Biochemist: The target is a PPC domain-containing protein, with this sequence: MNMEAISGQFQCYPLRLHPGQEIYSSLLKFVRSNHLTSAFILTCVGSVTKAHLRMTNTEATKHYEGHFEIVSLVGTLSGGEKGHLHICLSNERGEVIGGHVMGDLIVYTTAEVMIGSCKISLSPDQWIQKQDMTN

The starting design is an 82-residue minibinder: SAEEAERREIGRMSKEMAEEAAQAVQEAEDSGDPDRLRDALEDAEDDYKSILRALETIKINDPAFERDIERRLRRVERRLAQ

A model of the two together, with the target as the first chain:
């Protein structure tokens, strides 16, 4: 197979979120403020008191309140304009809920996130496009 | 207890966040750049709301601090409405 890959430099950014902060918007803001490209979540551990999720095969969304452990949070943040995140949360009884993150992930005690970024190397074609954008 | 020590640490971090938010607004004011000031005010608004949510959720009993943050939030919201 003779397909050329576009590669980039990988960098990792640790971020700790504090009680009361909203995770989704905070991650997007962090990515934008630090000018990260092709950003994504490597891992996240922590707890939330609220979540706004969309379940699979429905347009309906649900708002959850309680004390939830973050079992997993995965997805992309790209350049910080919009995230595509999926989450799994467990309650005090060990029941797990999950879905597509709409927002309102309110930190209970902490959320510690490792954010990856892949800065894409310029190809010859991208050199031409980049020059046009500098005007 | 460990739970009480955690609450004290989170309370300390909230006070630190409040100080940093106020400093960022002051620096943005000193810059004379209205876009930078508006961004700093929006960031401070988010920070003050986050602090209030944390105080309620973690049941930190510091009413003087809570009233101070409520005052700061109202001031920021008025300035953003101008």

Where does it sit?

Structural biologist: Two of its helices lie against a site made mostly of loops, centred on the target's H18, P19, G20 and Q21, with K29 on a target helix and T49 on a strand also involved. All the complexes are computed models, so both structures and binding outcomes are predictions rather than measurements.

Biochemist: The first step is A54N, on the binder's second helix, where alanine rests against target P19. What happens?

Structural biologist: It scores below the starting design, which remains the running best. No reliable binding arrangement emerges, but I infer that a larger, polar amide suits the nonpolar proline ring less well than a methyl group does.

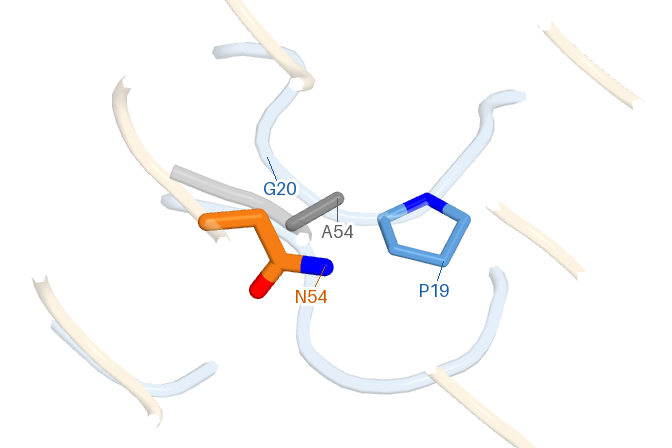
A54N beside target P19 and G20, with the old side chain gray, the new one orange and target residues blue. Only one of the repeated predictions is pictured each time, with dashes for its possible hydrogen bonds; the text counts only contacts that most of the models share.

Biochemist: What about A54R, at that same contact with target P19?

Structural biologist: It is expected to be a weaker binder, and its placement is uncertain. Arginine is long and charged, and probably lacks room here.

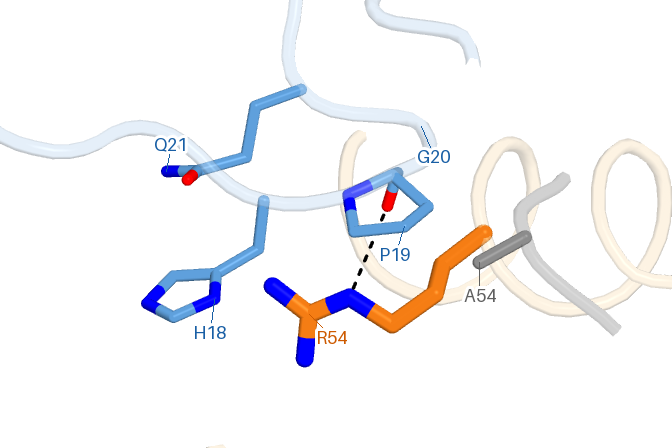
A54R with target H18, P19, G20 and Q21.

Biochemist: E6Y+A54K changes that alanine along with E6, a first-helix residue that grazes target T109. How does the pair fare?

Structural biologist: It scores below the running best, without a dependable pose. Lysine may share arginine's difficulty, though I cannot separate its effect from the tyrosine's.

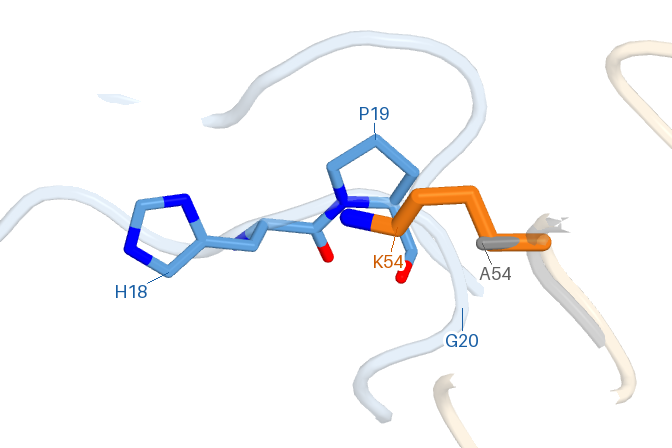
A54K laid onto the earlier design's pose, near target H18, P19 and G20.

Biochemist: On the first helix, I10 lies against target P19, and M17 against target H18 and Q21. What does I10P+M17Q do?

Structural biologist: The expectation is a weaker binder, with no trustworthy contacts to inspect. Proline could disturb the helix, and glutamine could pack less well than methionine; either may be responsible.

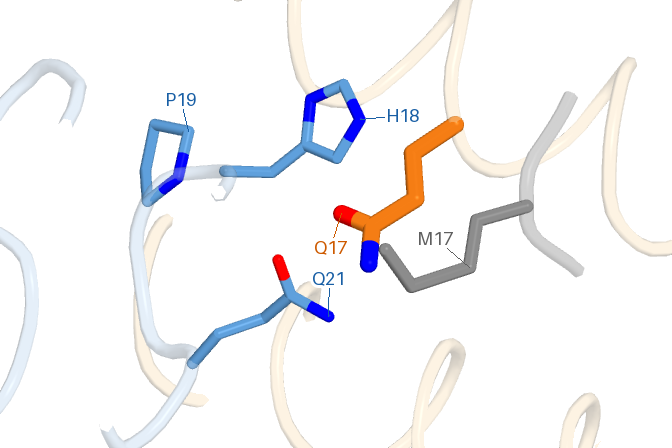
M17Q beside target H18, P19 and Q21.

Biochemist: And M13E? That first-helix methionine has no consistent contact with the target.

Structural biologist: It scores about level with the running best and is not kept. The glutamate forms a salt bridge with target R16, but the attraction may only repay the cost of drawing both charges away from water.

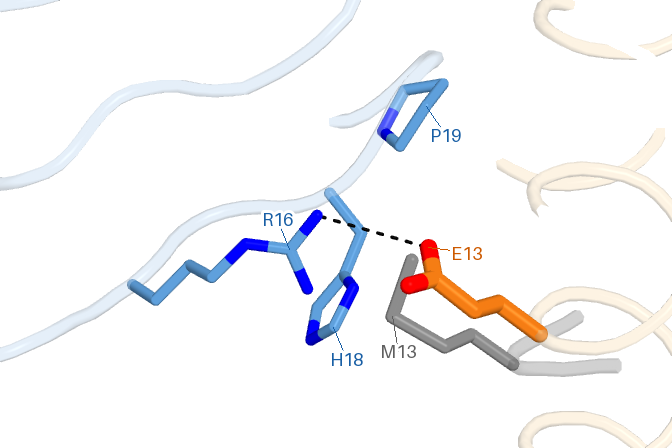
M13E with target R16, H18 and P19.

Biochemist: A54P returns to the alanine facing target P19. What is the result?

Structural biologist: It scores below the running best and cannot be placed with confidence. Proline is compact, but lacks the backbone hydrogen-bond donor a helix relies on, so it may distort this stretch.

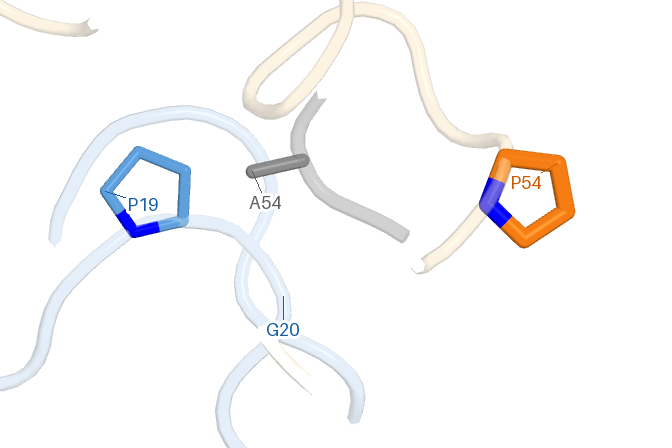
A54P laid onto the earlier design's pose, beside target P19 and G20.

Biochemist: How about E6D+A54F, altering the light touch on target T109 and the packing against target P19?

Structural biologist: That is expected to be a weaker binder, again with an unsettled pose. The aspartate's share is unknown, but the replacements at binder position 54 collectively suggest a tight space suited to alanine.

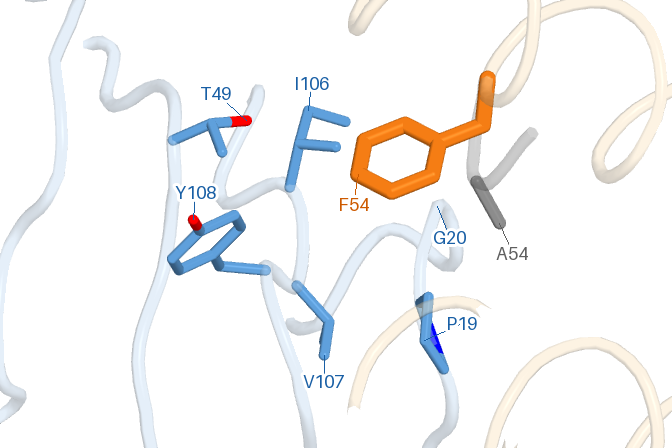
A54F among target P19, G20, T49, I106, V107 and Y108.

Biochemist: E6L+S50N changes the glutamate near target T109 and a second-helix serine lying against target G20 and Q21. Where does it land?

Structural biologist: Below the running best, with no clear docking arrangement. Glycine lets a helix approach closely, so asparagine might crowd the target loop, although this step does not isolate it.

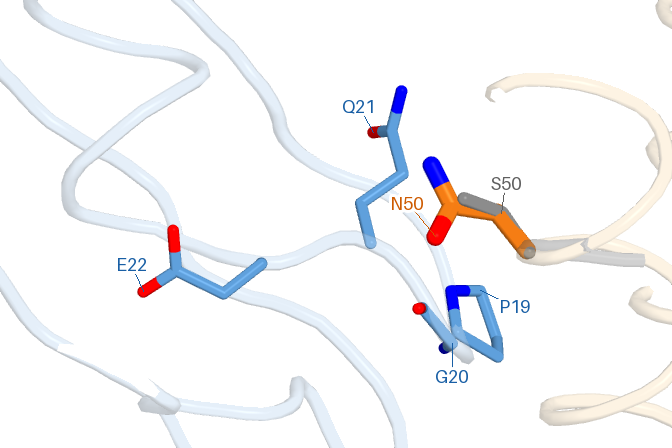
S50N laid onto the earlier design's pose, with target P19, G20, Q21 and E22.

Biochemist: In M13I+I58V, the methionine has no steady partner, and the second-helix isoleucine only brushes target Y108. What follows?

Structural biologist: It scores about the same, so the starting design stays. I13 meets target H18 and P19, and V58 rests on target Y108, yet those contacts bring no clear predicted benefit.

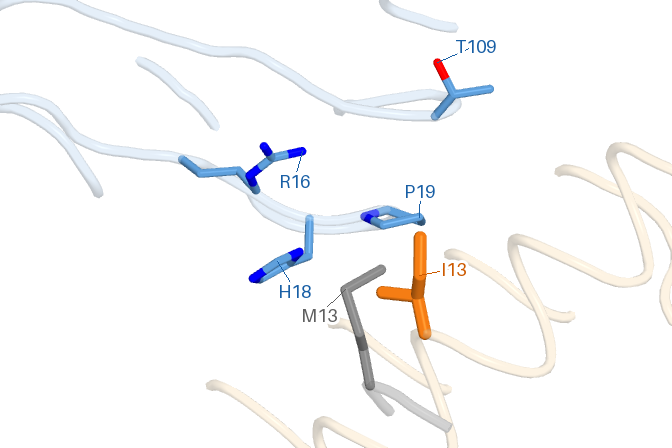
M13I near target R16, H18, P19 and T109.

Biochemist: What does M17H do, where methionine lies across target H18 and Q21?

Structural biologist: It is expected to be a stronger binder and becomes the running best. Histidine touches the same residues, so the contacts alone do not explain the gain. Its flat, polar ring may fit these polar neighbours better than a flexible chain.

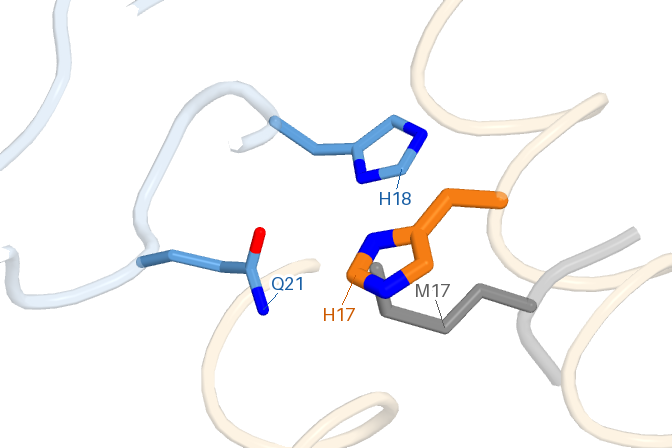
M17H beside target H18 and Q21.

Biochemist: With H17 carried forward, take D43N+R53T on the second helix. D43 forms a salt bridge with target K29, while R53 hydrogen-bonds to the target's G20 backbone and leans on its I106.

Structural biologist: The pair scores roughly level and is set aside. N43 scarcely reaches target K29, T53 rests against target G20 without the hydrogen bond, and binder T57 loses its packing with target T49. The lost interactions may be modest contributors, or the replacements may offset each other.

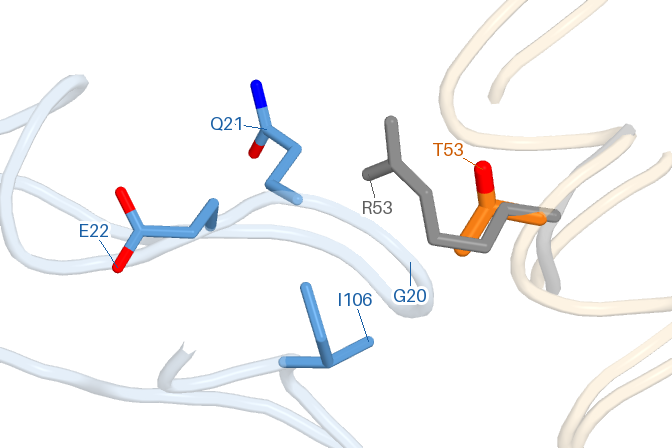
R53T with target G20, Q21, E22 and I106.

Biochemist: D43K+I58H replaces that partner of target K29 and the isoleucine, which now sits against target Y108. How does it compare?

Structural biologist: It scores above the running best, and both replacements are kept. H58 lies against target Y108 and hydrogen-bonds to its backbone, while K43 only skims target Q21 and K29. Elsewhere, binder E16 gains a salt bridge to target R16, and binder E20 and S50 gain hydrogen bonds to target H18 and the G20 backbone, respectively. The binder may be seated better overall, though neither replacement can take sole credit.

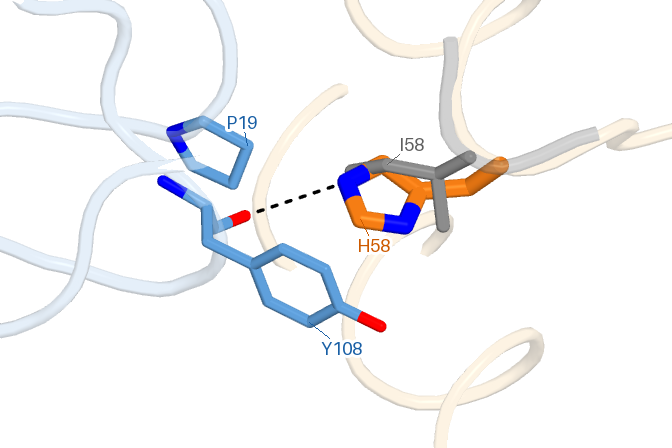
I58H beside target P19 and Y108.

Biochemist: Next is I10R+K43L. I10 nestles against target P19 and T109, and K43 has those glancing contacts.

Structural biologist: It is expected to be a much weaker binder. R10 hardly reaches the isoleucine's partners, while L43 settles against target K29. Binder E20 loses its hydrogen bond to target H18, and binder T57 shifts from target T49 to Y108. I suspect the loss of nonpolar packing at position 10, but the leucine may contribute.

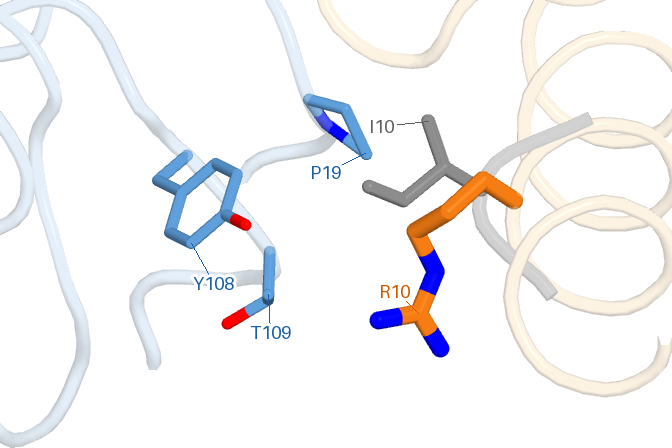
I10R with target P19, Y108 and T109.

Biochemist: What of M13S+S50A? M13 now contacts target P19 and T109; S50 lies against target G20 and Q21 and hydrogen-bonds to the glycine's backbone.

Structural biologist: This scores above the running best and takes its place. S13 hydrogen-bonds to target H18 through both backbone and side chain, and still touches target P19. A50 keeps the packing without the hydrogen bond. Binder E16 gains contact with target H18, while binder R53 and T57 lose their packing against target I106 and T49. Smaller side chains may let the loop fit more snugly, and alanine favors a helix, but the effects are not separated.

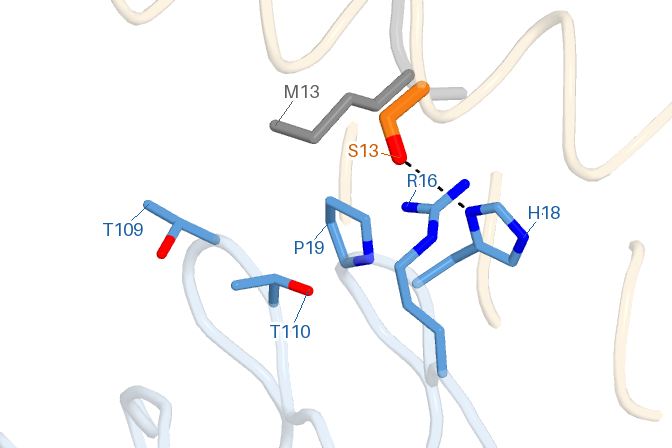
M13S among target R16, H18, P19, T109 and T110.

Biochemist: On the second helix, T57 now only grazes target T49. What happens with T57Y?

Structural biologist: It is expected to be a stronger binder and is carried forward. Tyrosine makes fuller contact with target T49, and binder E6 comes to rest on target Y108. The larger ring plausibly spans a gap that threonine leaves open.

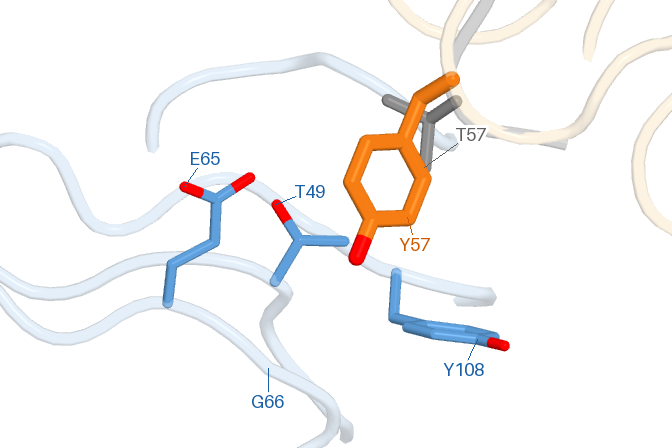
T57Y with target T49, E65, G66 and Y108.

Biochemist: And E16S? This first-helix glutamate forms a salt bridge with target R16 and lies against target H18.

Structural biologist: It scores much the same, so E16 stays. Serine loses the bridge and just brushes target H18, but a close approach between binder R12 and target R16 also disappears. Losing an attraction and a repulsion together may balance out.

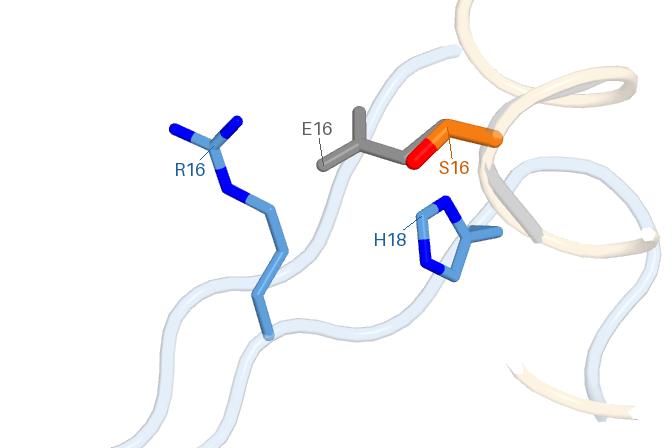
E16S beside target R16 and H18.

Biochemist: H17R+A50S changes the histidine against target H18 and Q21, and the alanine against target G20 and Q21. What is predicted?

Structural biologist: It scores far below the running best, with no reliable pose. Serine at position 50 is tolerated in earlier designs, which casts suspicion on the long, charged arginine, though serine might fit differently in this background.

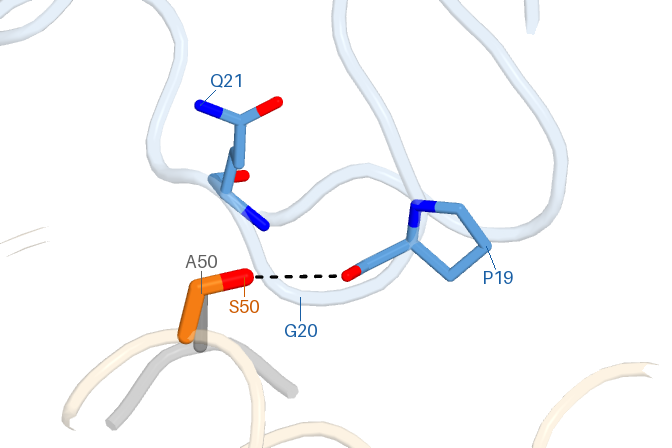
A50S near target P19, G20 and Q21.

Biochemist: How does E6L fare alone, now that the glutamate both touches and hydrogen-bonds to target Y108?

Structural biologist: It scores about level and is not adopted. Leucine keeps the packing but loses the hydrogen bond. Binder I10 gains contact with target T109, and binder Y57 hydrogen-bonds to target H67 and meets target Y108, which may compensate.

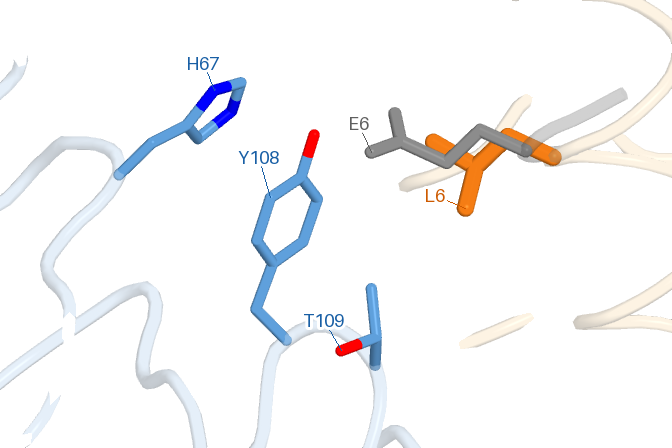
E6L with target H67, Y108 and T109.

Biochemist: Consider S13F+E16D. S13 hydrogen-bonds to target H18 and touches target P19, while E16 pairs with target R16 and contacts H18.

Structural biologist: It is expected to be a weaker binder. F13 lies against target P19, T109 and T110 without serine's hydrogen bonds, and the shorter D16 has no steady partner. Binder I10 gains contact with target Y108, and binder R12 no longer crowds target R16. Those changes apparently do not repay the lost polar interactions.

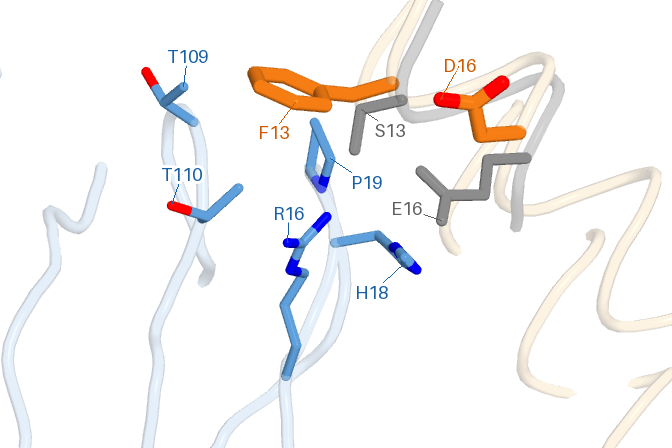
S13F+E16D among target R16, H18, P19, T109 and T110.

Biochemist: Which design comes out best overall?

Structural biologist: The one carrying M13S+M17H+D43K+S50A+T57Y+I58H. It scores far above the start, and its interface is predicted with confidence. Its sequence is: SAEEAERREIGRSSKEHAEEAAQAVQEAEDSGDPDRLRDALEKAEDDYKAILRALEYHKINDPAFERDIERRLRRVERRLAQ

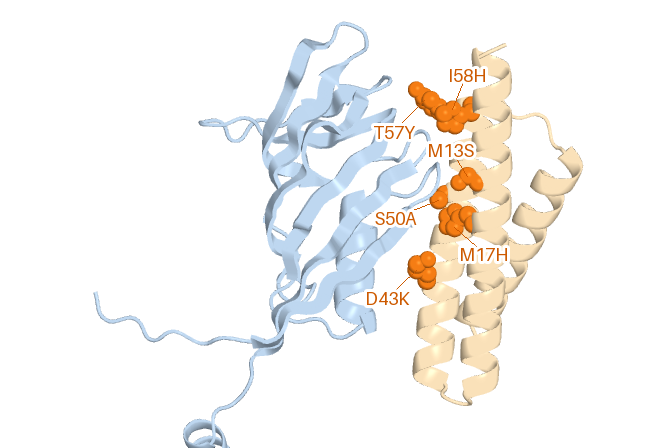
The whole final complex, with the target pale blue, the binder pale orange and side chains that differ from the start as orange spheres.

Biochemist: So what does this target want from a binder?

Structural biologist: The predictions favor a close fit around the target loop from H18 to Q21. On the binder's first helix, that means nonpolar I10 against target P19, small polar S13 and acidic E20 hydrogen-bonding to target H18, and the H17 ring against target H18 and Q21. On the second, small A50 and A54 face the loop, aromatic Y57 reaches target T49, and H58 offers target Y108 both a ring and a hydrogen bond. Of the retained replacements, only M17H and T57Y show their benefit alone; the others come in pairs.

Salt bridges to target R16 and K29 seem less decisive, and binder position 6 accepts glutamate or leucine. The predictions argue against larger side chains or proline at binder position 54. More tentatively, since the evidence comes from paired replacements, they disfavor proline or arginine at 10, phenylalanine at 13, arginine at 17 and asparagine at 50.